A binder for this site on a flavodoxin-like domain-containing protein from a Bacillota bacterium must cover nonpolar side chains on a helix and a neighboring strand while accommodating the charged groups among them. Burying the former releases water favorably, whereas burying the latter is costly unless they find polar partners. The structures here were computed, and every effect was inferred by comparing predicted interfaces, with nothing measured.

The target sequence was: MRVLIMHSSEGKTTDLAQALQRSFEKEGSRTDLVSASASGSTPVSSAPYDLVCLVSSFSGLFKPKVPVEIDSILKRCTRLEGKKGAAFVPAKMGSTKALKVLMGLMEKQGVIVDYFSTLGSEADTQTAAKRLARSAR

The starting nanobody was: QVKLEESGGGLVQAGGSLRLSCAASGRTFSDYRMGWFRQTPGKERELVAAISFVTGFAHYADSVKGRFTISRDNAKSTVYLQMNSLKPEDTAVYYCAAADMGSDYDYWGPGTQVTVSS

In silico complex, binder last:
């Protein structure tokens, strides 16, 4: 399975995205990791990938917001219509509402979000990667 | 934990229609991604249709596009599958399934048989 992981630039979120990458590679997947803040506005193509993952930080409790860089990278990413996707946010207060915000952005680009979860630790990334690798078979 | 129960299956002639219902009981139906799967003997379950709990976006298997429609009614905790222009190839056990946060489709109903005669 080939996995694209796009993530927001906040440090803890970057660490979780890197842990998710390692967890997918332990399951035999090939991965590319892309920071939403990477320099240049180069389009990212989802076409080579079987799965697109978004790992995003957020702010706010009652009306959480994801960083504008996440919306931007989703709009720059091509061939998302019909792509299988997964959505992740850090585990903390407000995570459930933030996860719905992230999923809504992905669905507006036509992504079929088949998995969604909070990530509190590397163990959570291992659980997600194992489940997603089984589903792809 | 959610419990799912399908209804509306049965015997129908080719070209006919059926409407399947999936009643959900337990907590927070509105937070579950819902889907319909089907299985013929000797084959793996295949996704027929899925519906997002966030935007209501629906996705269909190519074999049923234009003939089947998935919908959900959160007030009634129910997911529907309207099956039109049925073909003998649609004969299968149809399962309702739900996915919670942190899982794929882990919750399943017992299934309902749909038989399409020629």

Residues are numbered sequentially along each chain, without an antibody numbering scheme. Each candidate was made from, and compared with, the best design so far, termed the template.

With Asp31Glu/Asp106Tyr, the complex was predicted to form far less readily. In the template, Asp31 of CDR1 and Asp106 of CDR3 formed salt bridges with the target's Lys100 and Arg131, respectively. Glutamate extends the first charge and tyrosine removes the second, so either pairing may have suffered, but the candidate could not be placed reliably on the target.

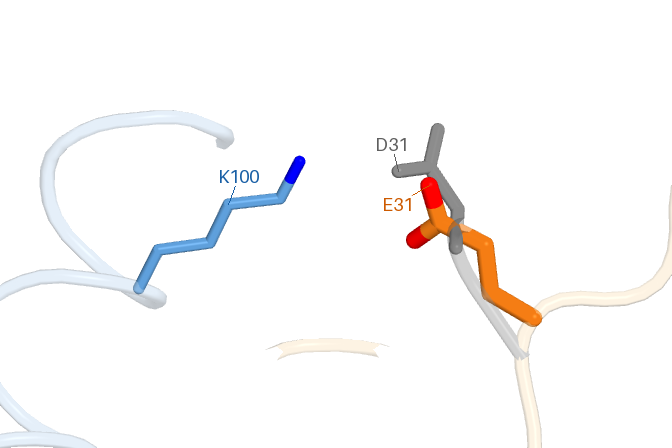
Asp31Glu beside the target's Lys100, with the old side chain in gray, the new in orange and target residues in blue. Dashes in these pictures mark polar contacts in a single prediction; the text follows the consensus of the predictions, so the two can differ.

For predicted binding, Val54Leu/Asp104His was strongly detrimental. Val54 of CDR2 had rested against the target's helical Lys100 and Met103, while Asp104 of CDR3 hydrogen-bonded to the target's Ser135. A longer branch and a lost carboxylate were both plausible liabilities, although the orientation was too uncertain to reveal new contacts.

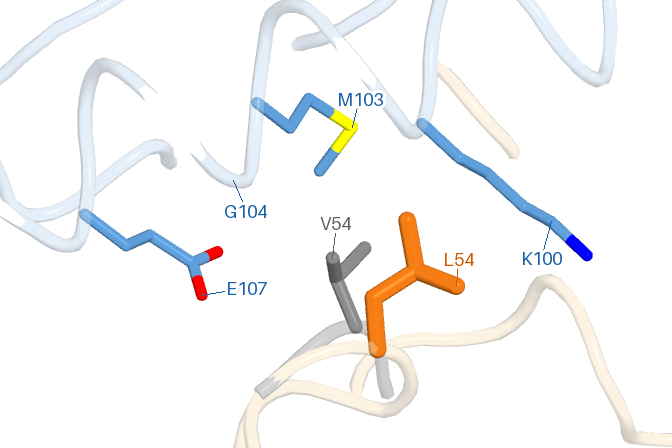
Val54Leu, superposed on the template's pose, near target residues Lys100, Met103, Gly104 and Glu107.

Ser52Ile/Val54Ile/Asp106Met was computed to be highly unfavorable. It enlarged the binder's Val54 and removed two polar interactions: the hydrogen bond from Ser52 of CDR2 to the target's Glu107, and the binder's salt bridge to the target's Arg131. No dependable pose emerged, perhaps because nonpolar replacements left these charges unsatisfied.

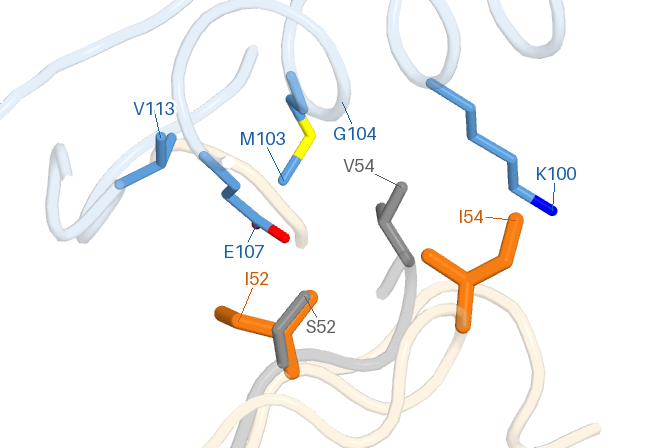
Val54Ile and Ser52Ile, superposed on the template's pose, near target residues Lys100, Met103 and Glu107.

On this prediction, Asp100Glu alone would make binding weaker. Either acid at this CDR3 position only grazed the target's Phe116, so local contacts did not explain the result. Elsewhere, Phe53 of CDR2 lost its packing against the target's Lys100, Met103 and Phe116.

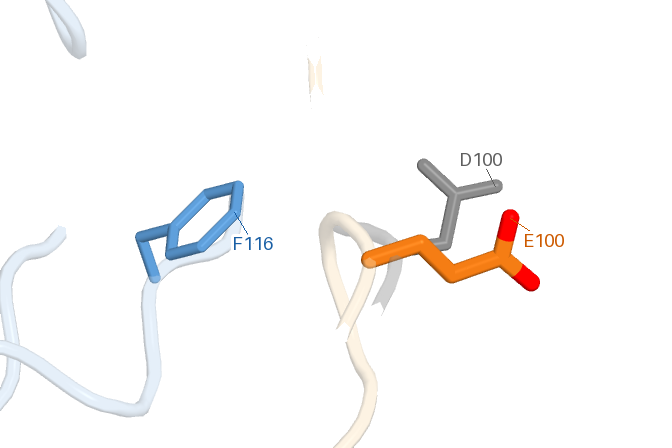
Asp100Glu beside the target's Phe116.

There was reason to expect that His59Phe would make binding much weaker. His59 of CDR2 had lain against Ile112 in a target loop, and its replacement left the complex poorly defined. Since phenylalanine ought to suit a nonpolar neighbor, the smaller size or polar nitrogens of histidine may have mattered.

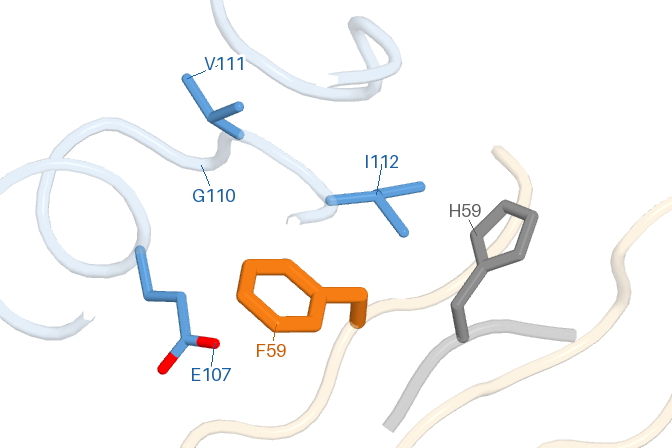
His59Phe near target residues Glu107, Gly110, Val111 and Ile112.

Ala99Gln raised predicted binding relative to the template. The CDR3 alanine had scarcely reached the target's Phe116, whereas glutamine packed against that ring and hydrogen-bonded to the backbone of the target's Asp114. Its length and amide tip apparently suited a place where exposed backbone adjoined an aromatic surface. In CDR2, Thr55 gained contact with the target's Gly104, and Phe57 with the target's Glu107 and Ile112, although Phe53 lost its packing. This candidate became the template.

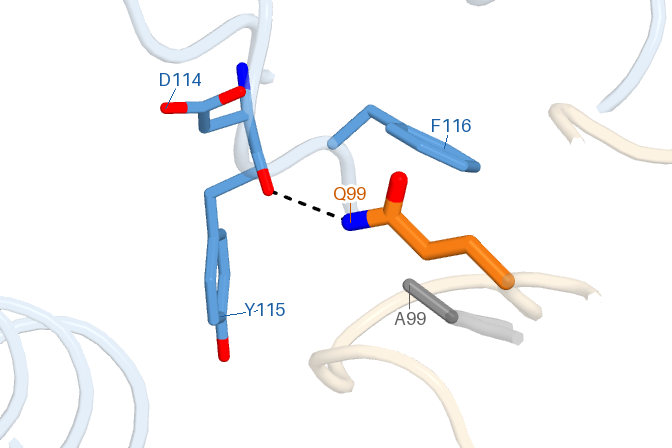
Ala99Gln beside target residues Asp114, Tyr115 and Phe116.

If the binder underwent Ser52Arg/Gln99Arg/Asp100Trp, the complex was expected to form much less readily. Bulky residues replaced the serine bonded to the target's Glu107, the newly introduced glutamine and the aspartate near the target's Phe116. Arginine can pair with acids, but crowding may have outweighed that benefit; the model offered no trustworthy arrangement to inspect.

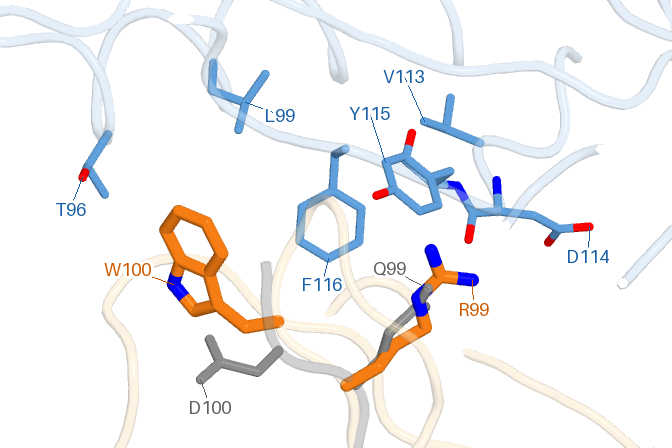
Gln99Arg and Asp100Trp, superposed on the template's pose, near target residues Asp114, Tyr115 and Phe116.

Phe53Leu/Gln99Leu was detrimental to modelled binding. Neither residue at binder position 53 held a steady contact. The binder's Leu99 packed against the target's Asp114 and Phe116 but could not supply the glutamine's hydrogen bond, and the binder's Thr55 parted from the target's Gly104. This suggested that the amide was useful, though the two mutations were not separated.

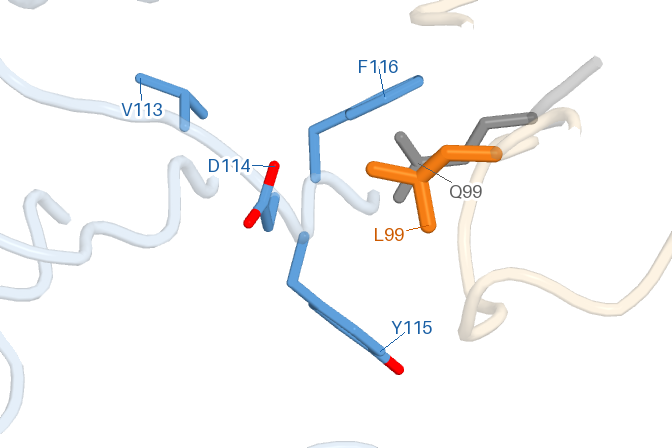
Gln99Leu near target residues Val113, Asp114, Tyr115 and Phe116.

The prediction for Tyr32Phe/Phe53Leu/Phe57Met was favorable. Tyr32 of CDR1 had made no stable contact, but phenylalanine, lacking a hydroxyl that is costly to bury, met the target's Thr96, Leu99, Lys100, Met103 and Phe116. The binder's flexible Met57 retained its predecessor's contacts with the target's Glu107, Gly110 and Ile112 and added Val111, while the binder's Leu53 stayed disengaged.

Nearby, the binder's Arg33 gained the target's Phe116, its Met101 exchanged the target's Ser117 for Thr96, and its Gly102 lost a hydrogen bond to the target's Tyr115. Broader packing plausibly explained the gain, but no single mutation could be credited. All three were carried forward.

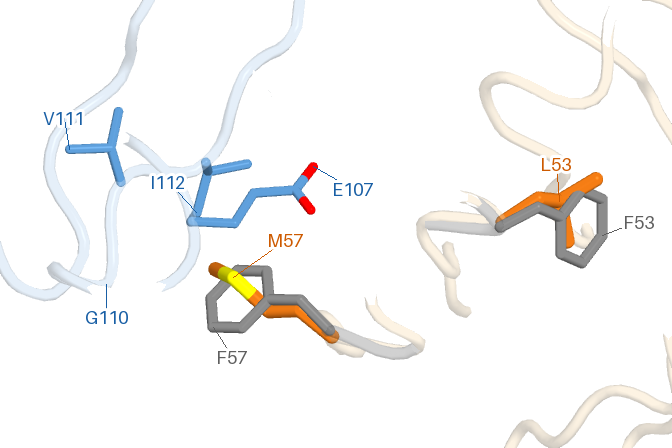
Phe57Met and Phe53Leu, with target residues Glu107, Gly110, Val111 and Ile112.

As modelled, Phe32Ile/Ser52Ile would make binding far weaker. It removed the binder's ring spanning the target's helix and strand, together with the hydroxyl bonded to the target's Glu107. Isoleucine offers neither a flat face nor a side-chain donor, which may explain why no reliable complex was found.

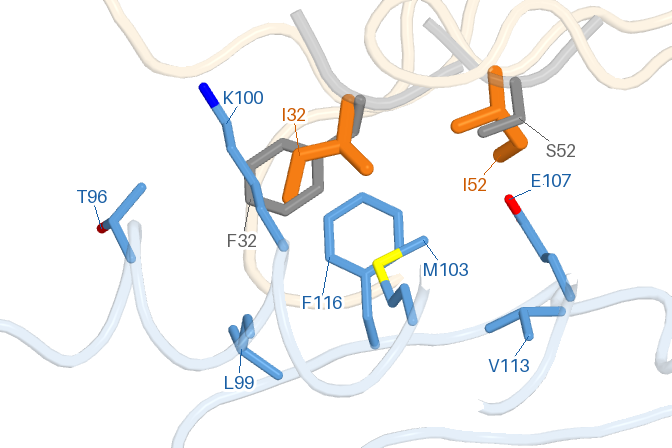
Phe32Ile and Ser52Ile near target residues Leu99, Met103, Glu107 and Phe116.

Ser52Pro/Asp100Leu was likewise expected to weaken binding greatly, and its placement remained unresolved. Proline could not reproduce the serine's hydrogen bond to the target's Glu107 and might have distorted CDR2. Leucine removed a charge that had lain only marginally against the target's Phe116.

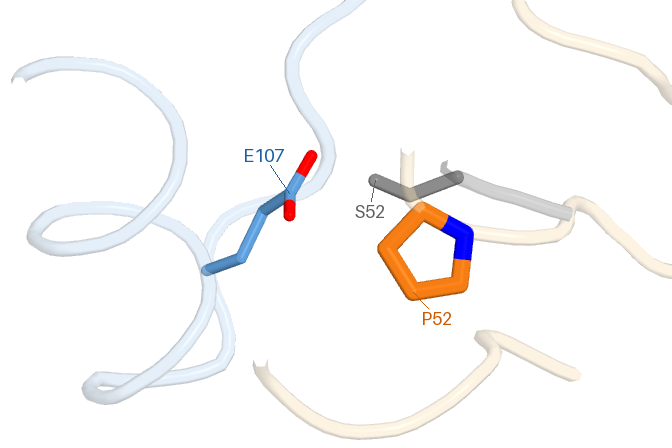
Ser52Pro beside the target's Glu107.

With Phe32Ile/Arg33His, predicted binding fell far below that of the template. The binder's Ile32 kept none of the phenylalanine's packing. His33, also in CDR1, still touched the target's Phe116 but traded the arginine's salt bridge with the target's Asp114 for a hydrogen bond to the backbone of Val113. New contacts from the binder's Val54 to the target's Met103, and from its Met101 to the target's Ser117, apparently could not compensate.

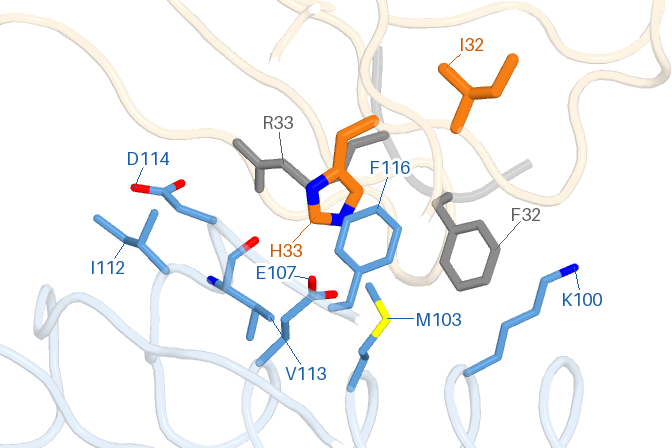
Arg33His and Phe32Ile near target residues Met103, Val113, Asp114 and Phe116.

After Ser52Asn/Val54Leu/Asp100Asn, the complex was computed to form far less readily. Asparagine at binder position 52 could in principle still donate to the target's Glu107, so polarity alone might not suffice there. However, the valine against the target's Lys100 had also been enlarged and the acid near the target's Phe116 neutralized, and no credible pose distinguished these effects.

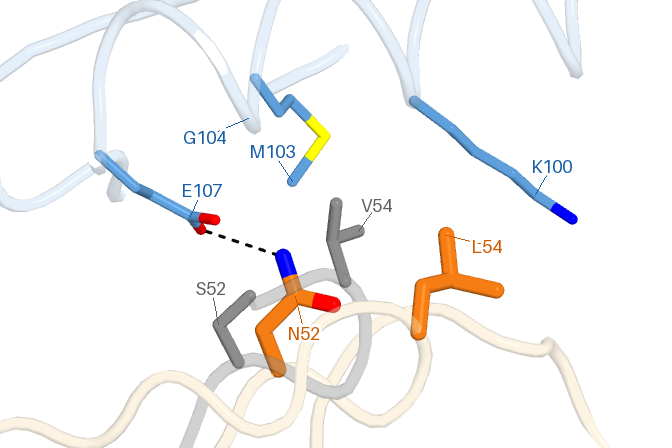
Val54Leu and Ser52Asn near target residues Lys100, Met103, Gly104 and Glu107.

For predicted binding, Phe32Ser/Arg33Val was severely detrimental. The shorter side chains probably could neither cover the target's patch around Met103 and Phe116 nor replace the salt bridge to its Asp114, although the uncertain structure left this unconfirmed.

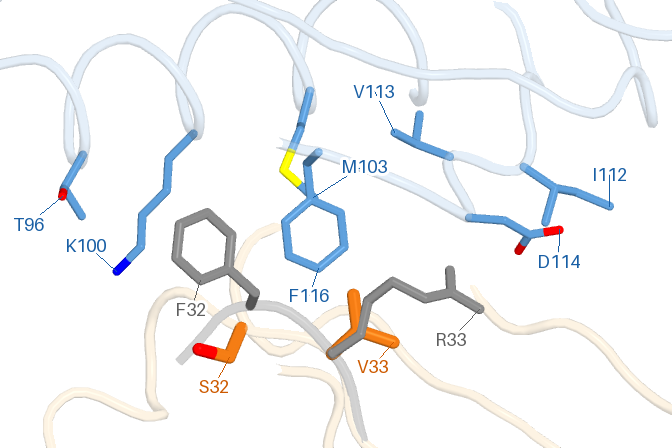
Phe32Ser and Arg33Val, superposed on the template's pose, near target residues Met103, Asp114 and Phe116.

Phe32Tyr/Met57Tyr/Asp100Glu was modelled as highly unfavorable, with no well-defined complex. It restored a hydroxyl to the binder's ring facing the target's Leu99 and Met103, placed a rigid ring where methionine had followed the target's loop, and lengthened the acid near the target's Phe116. Any of these could have contributed.

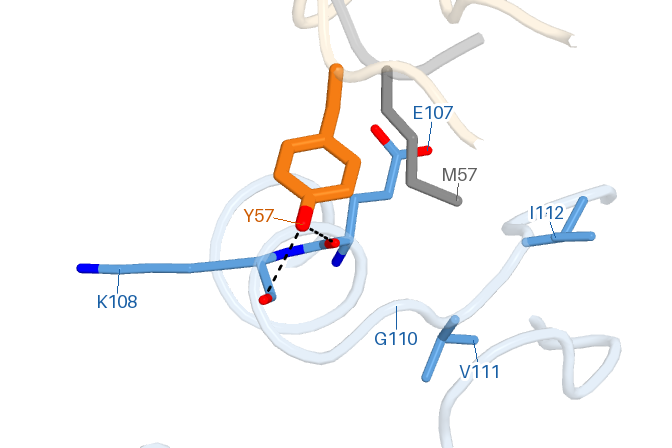
Met57Tyr near target residues Glu107, Gly110, Val111 and Ile112.

On this prediction, Asp31Gly/Phe32Asn/Ser103Lys would make binding much weaker. In the template, the binder's Asp31 only brushed the target's Lys100, and Ser103 of CDR3 barely reached the target's Tyr115 and Arg131. Loss of the aromatic packing and repulsion between the new lysine and that arginine were both conceivable, but the candidate's position was indeterminate.

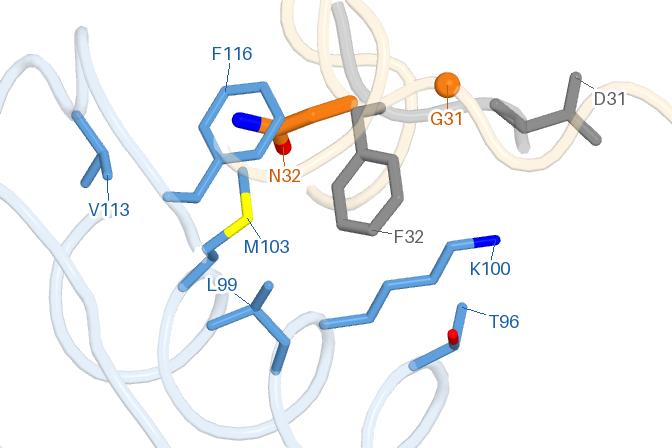
Phe32Asn and Asp31Gly, superposed on the template's pose, near target residues Leu99, Lys100, Met103 and Phe116.

There was reason to expect that Gly56Asp/Asp100Glu would make binding stronger. Position 56 of CDR2 made no steady contact before or after, and the binder's Glu100 still only skimmed the target's Phe116. The binder's Leu53 now engaged the target's Met103 and Phe116, and its Val54 regained Met103, while its Phe32 lost the target's Thr96, Leu99 and Lys100. The effect therefore seemed indirect, perhaps a resettling of the loops. Since Asp100Glu alone had been unfavorable in the starting design, its effect might depend on context. Both mutations were retained.

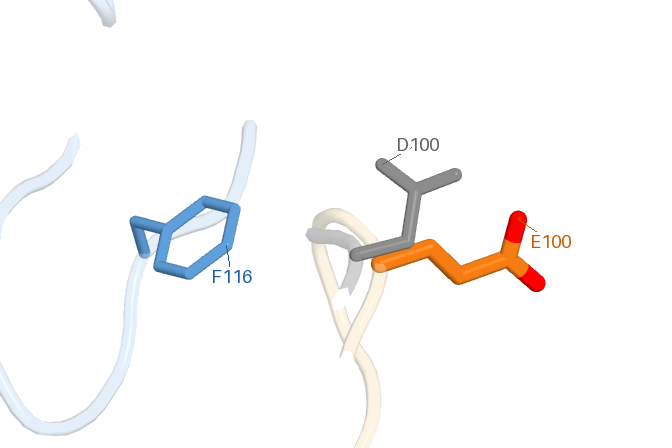
Asp100Glu beside the target's Phe116.

This candidate was the best overall, carrying Tyr32Phe/Phe53Leu/Gly56Asp/Phe57Met/Ala99Gln/Asp100Glu. Its interface was modelled with confidence, and its predicted binding was far better than that of the starting nanobody.

The final sequence was: QVKLEESGGGLVQAGGSLRLSCAASGRTFSDFRMGWFRQTPGKERELVAAISLVTDMAHYADSVKGRFTISRDNAKSTVYLQMNSLKPEDTAVYYCAAQEMGSDYDYWGPGTQVTVSS

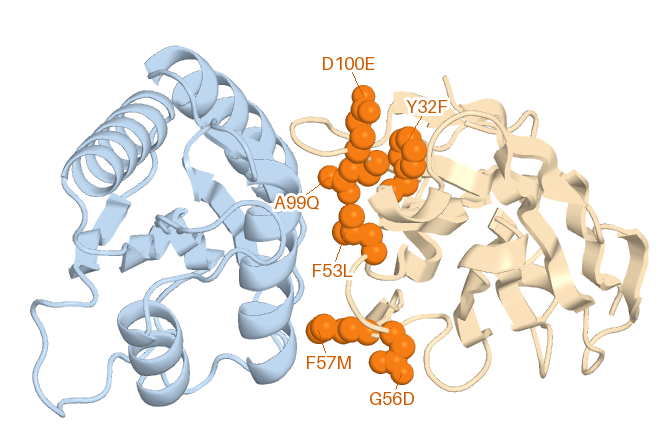
The final complex, with the target in pale blue, the binder in pale orange and side chains differing from the start as orange spheres.

Taken together, the predictions favored nonpolar cover of the target's Leu99, Met103 and Phe116, shared among the binder's Leu53, Val54 and Met101, with Met57 and His59 against the target's loop at Ile112. Glutamine at binder position 99 combined packing with a backbone hydrogen bond, and the binder's Gly102 bonded to the target strand at Tyr115 and Phe116. The target's charges were met by complementary binder groups: Lys100 by Asp31, Glu107 by the small hydroxyl residues Ser52 and Thr55, Asp114 by Arg33, and Arg131, in the final model, by Asp104.

The predictions disfavored phenylalanine at binder position 59. They also disfavored every candidate that replaced the binder's Ser52, Arg33 or Phe32 or enlarged its Val54, although those mutations always came with others and the role of Phe32 varied between models. What they favored was added packing that preserved the polar partners of the target's charges.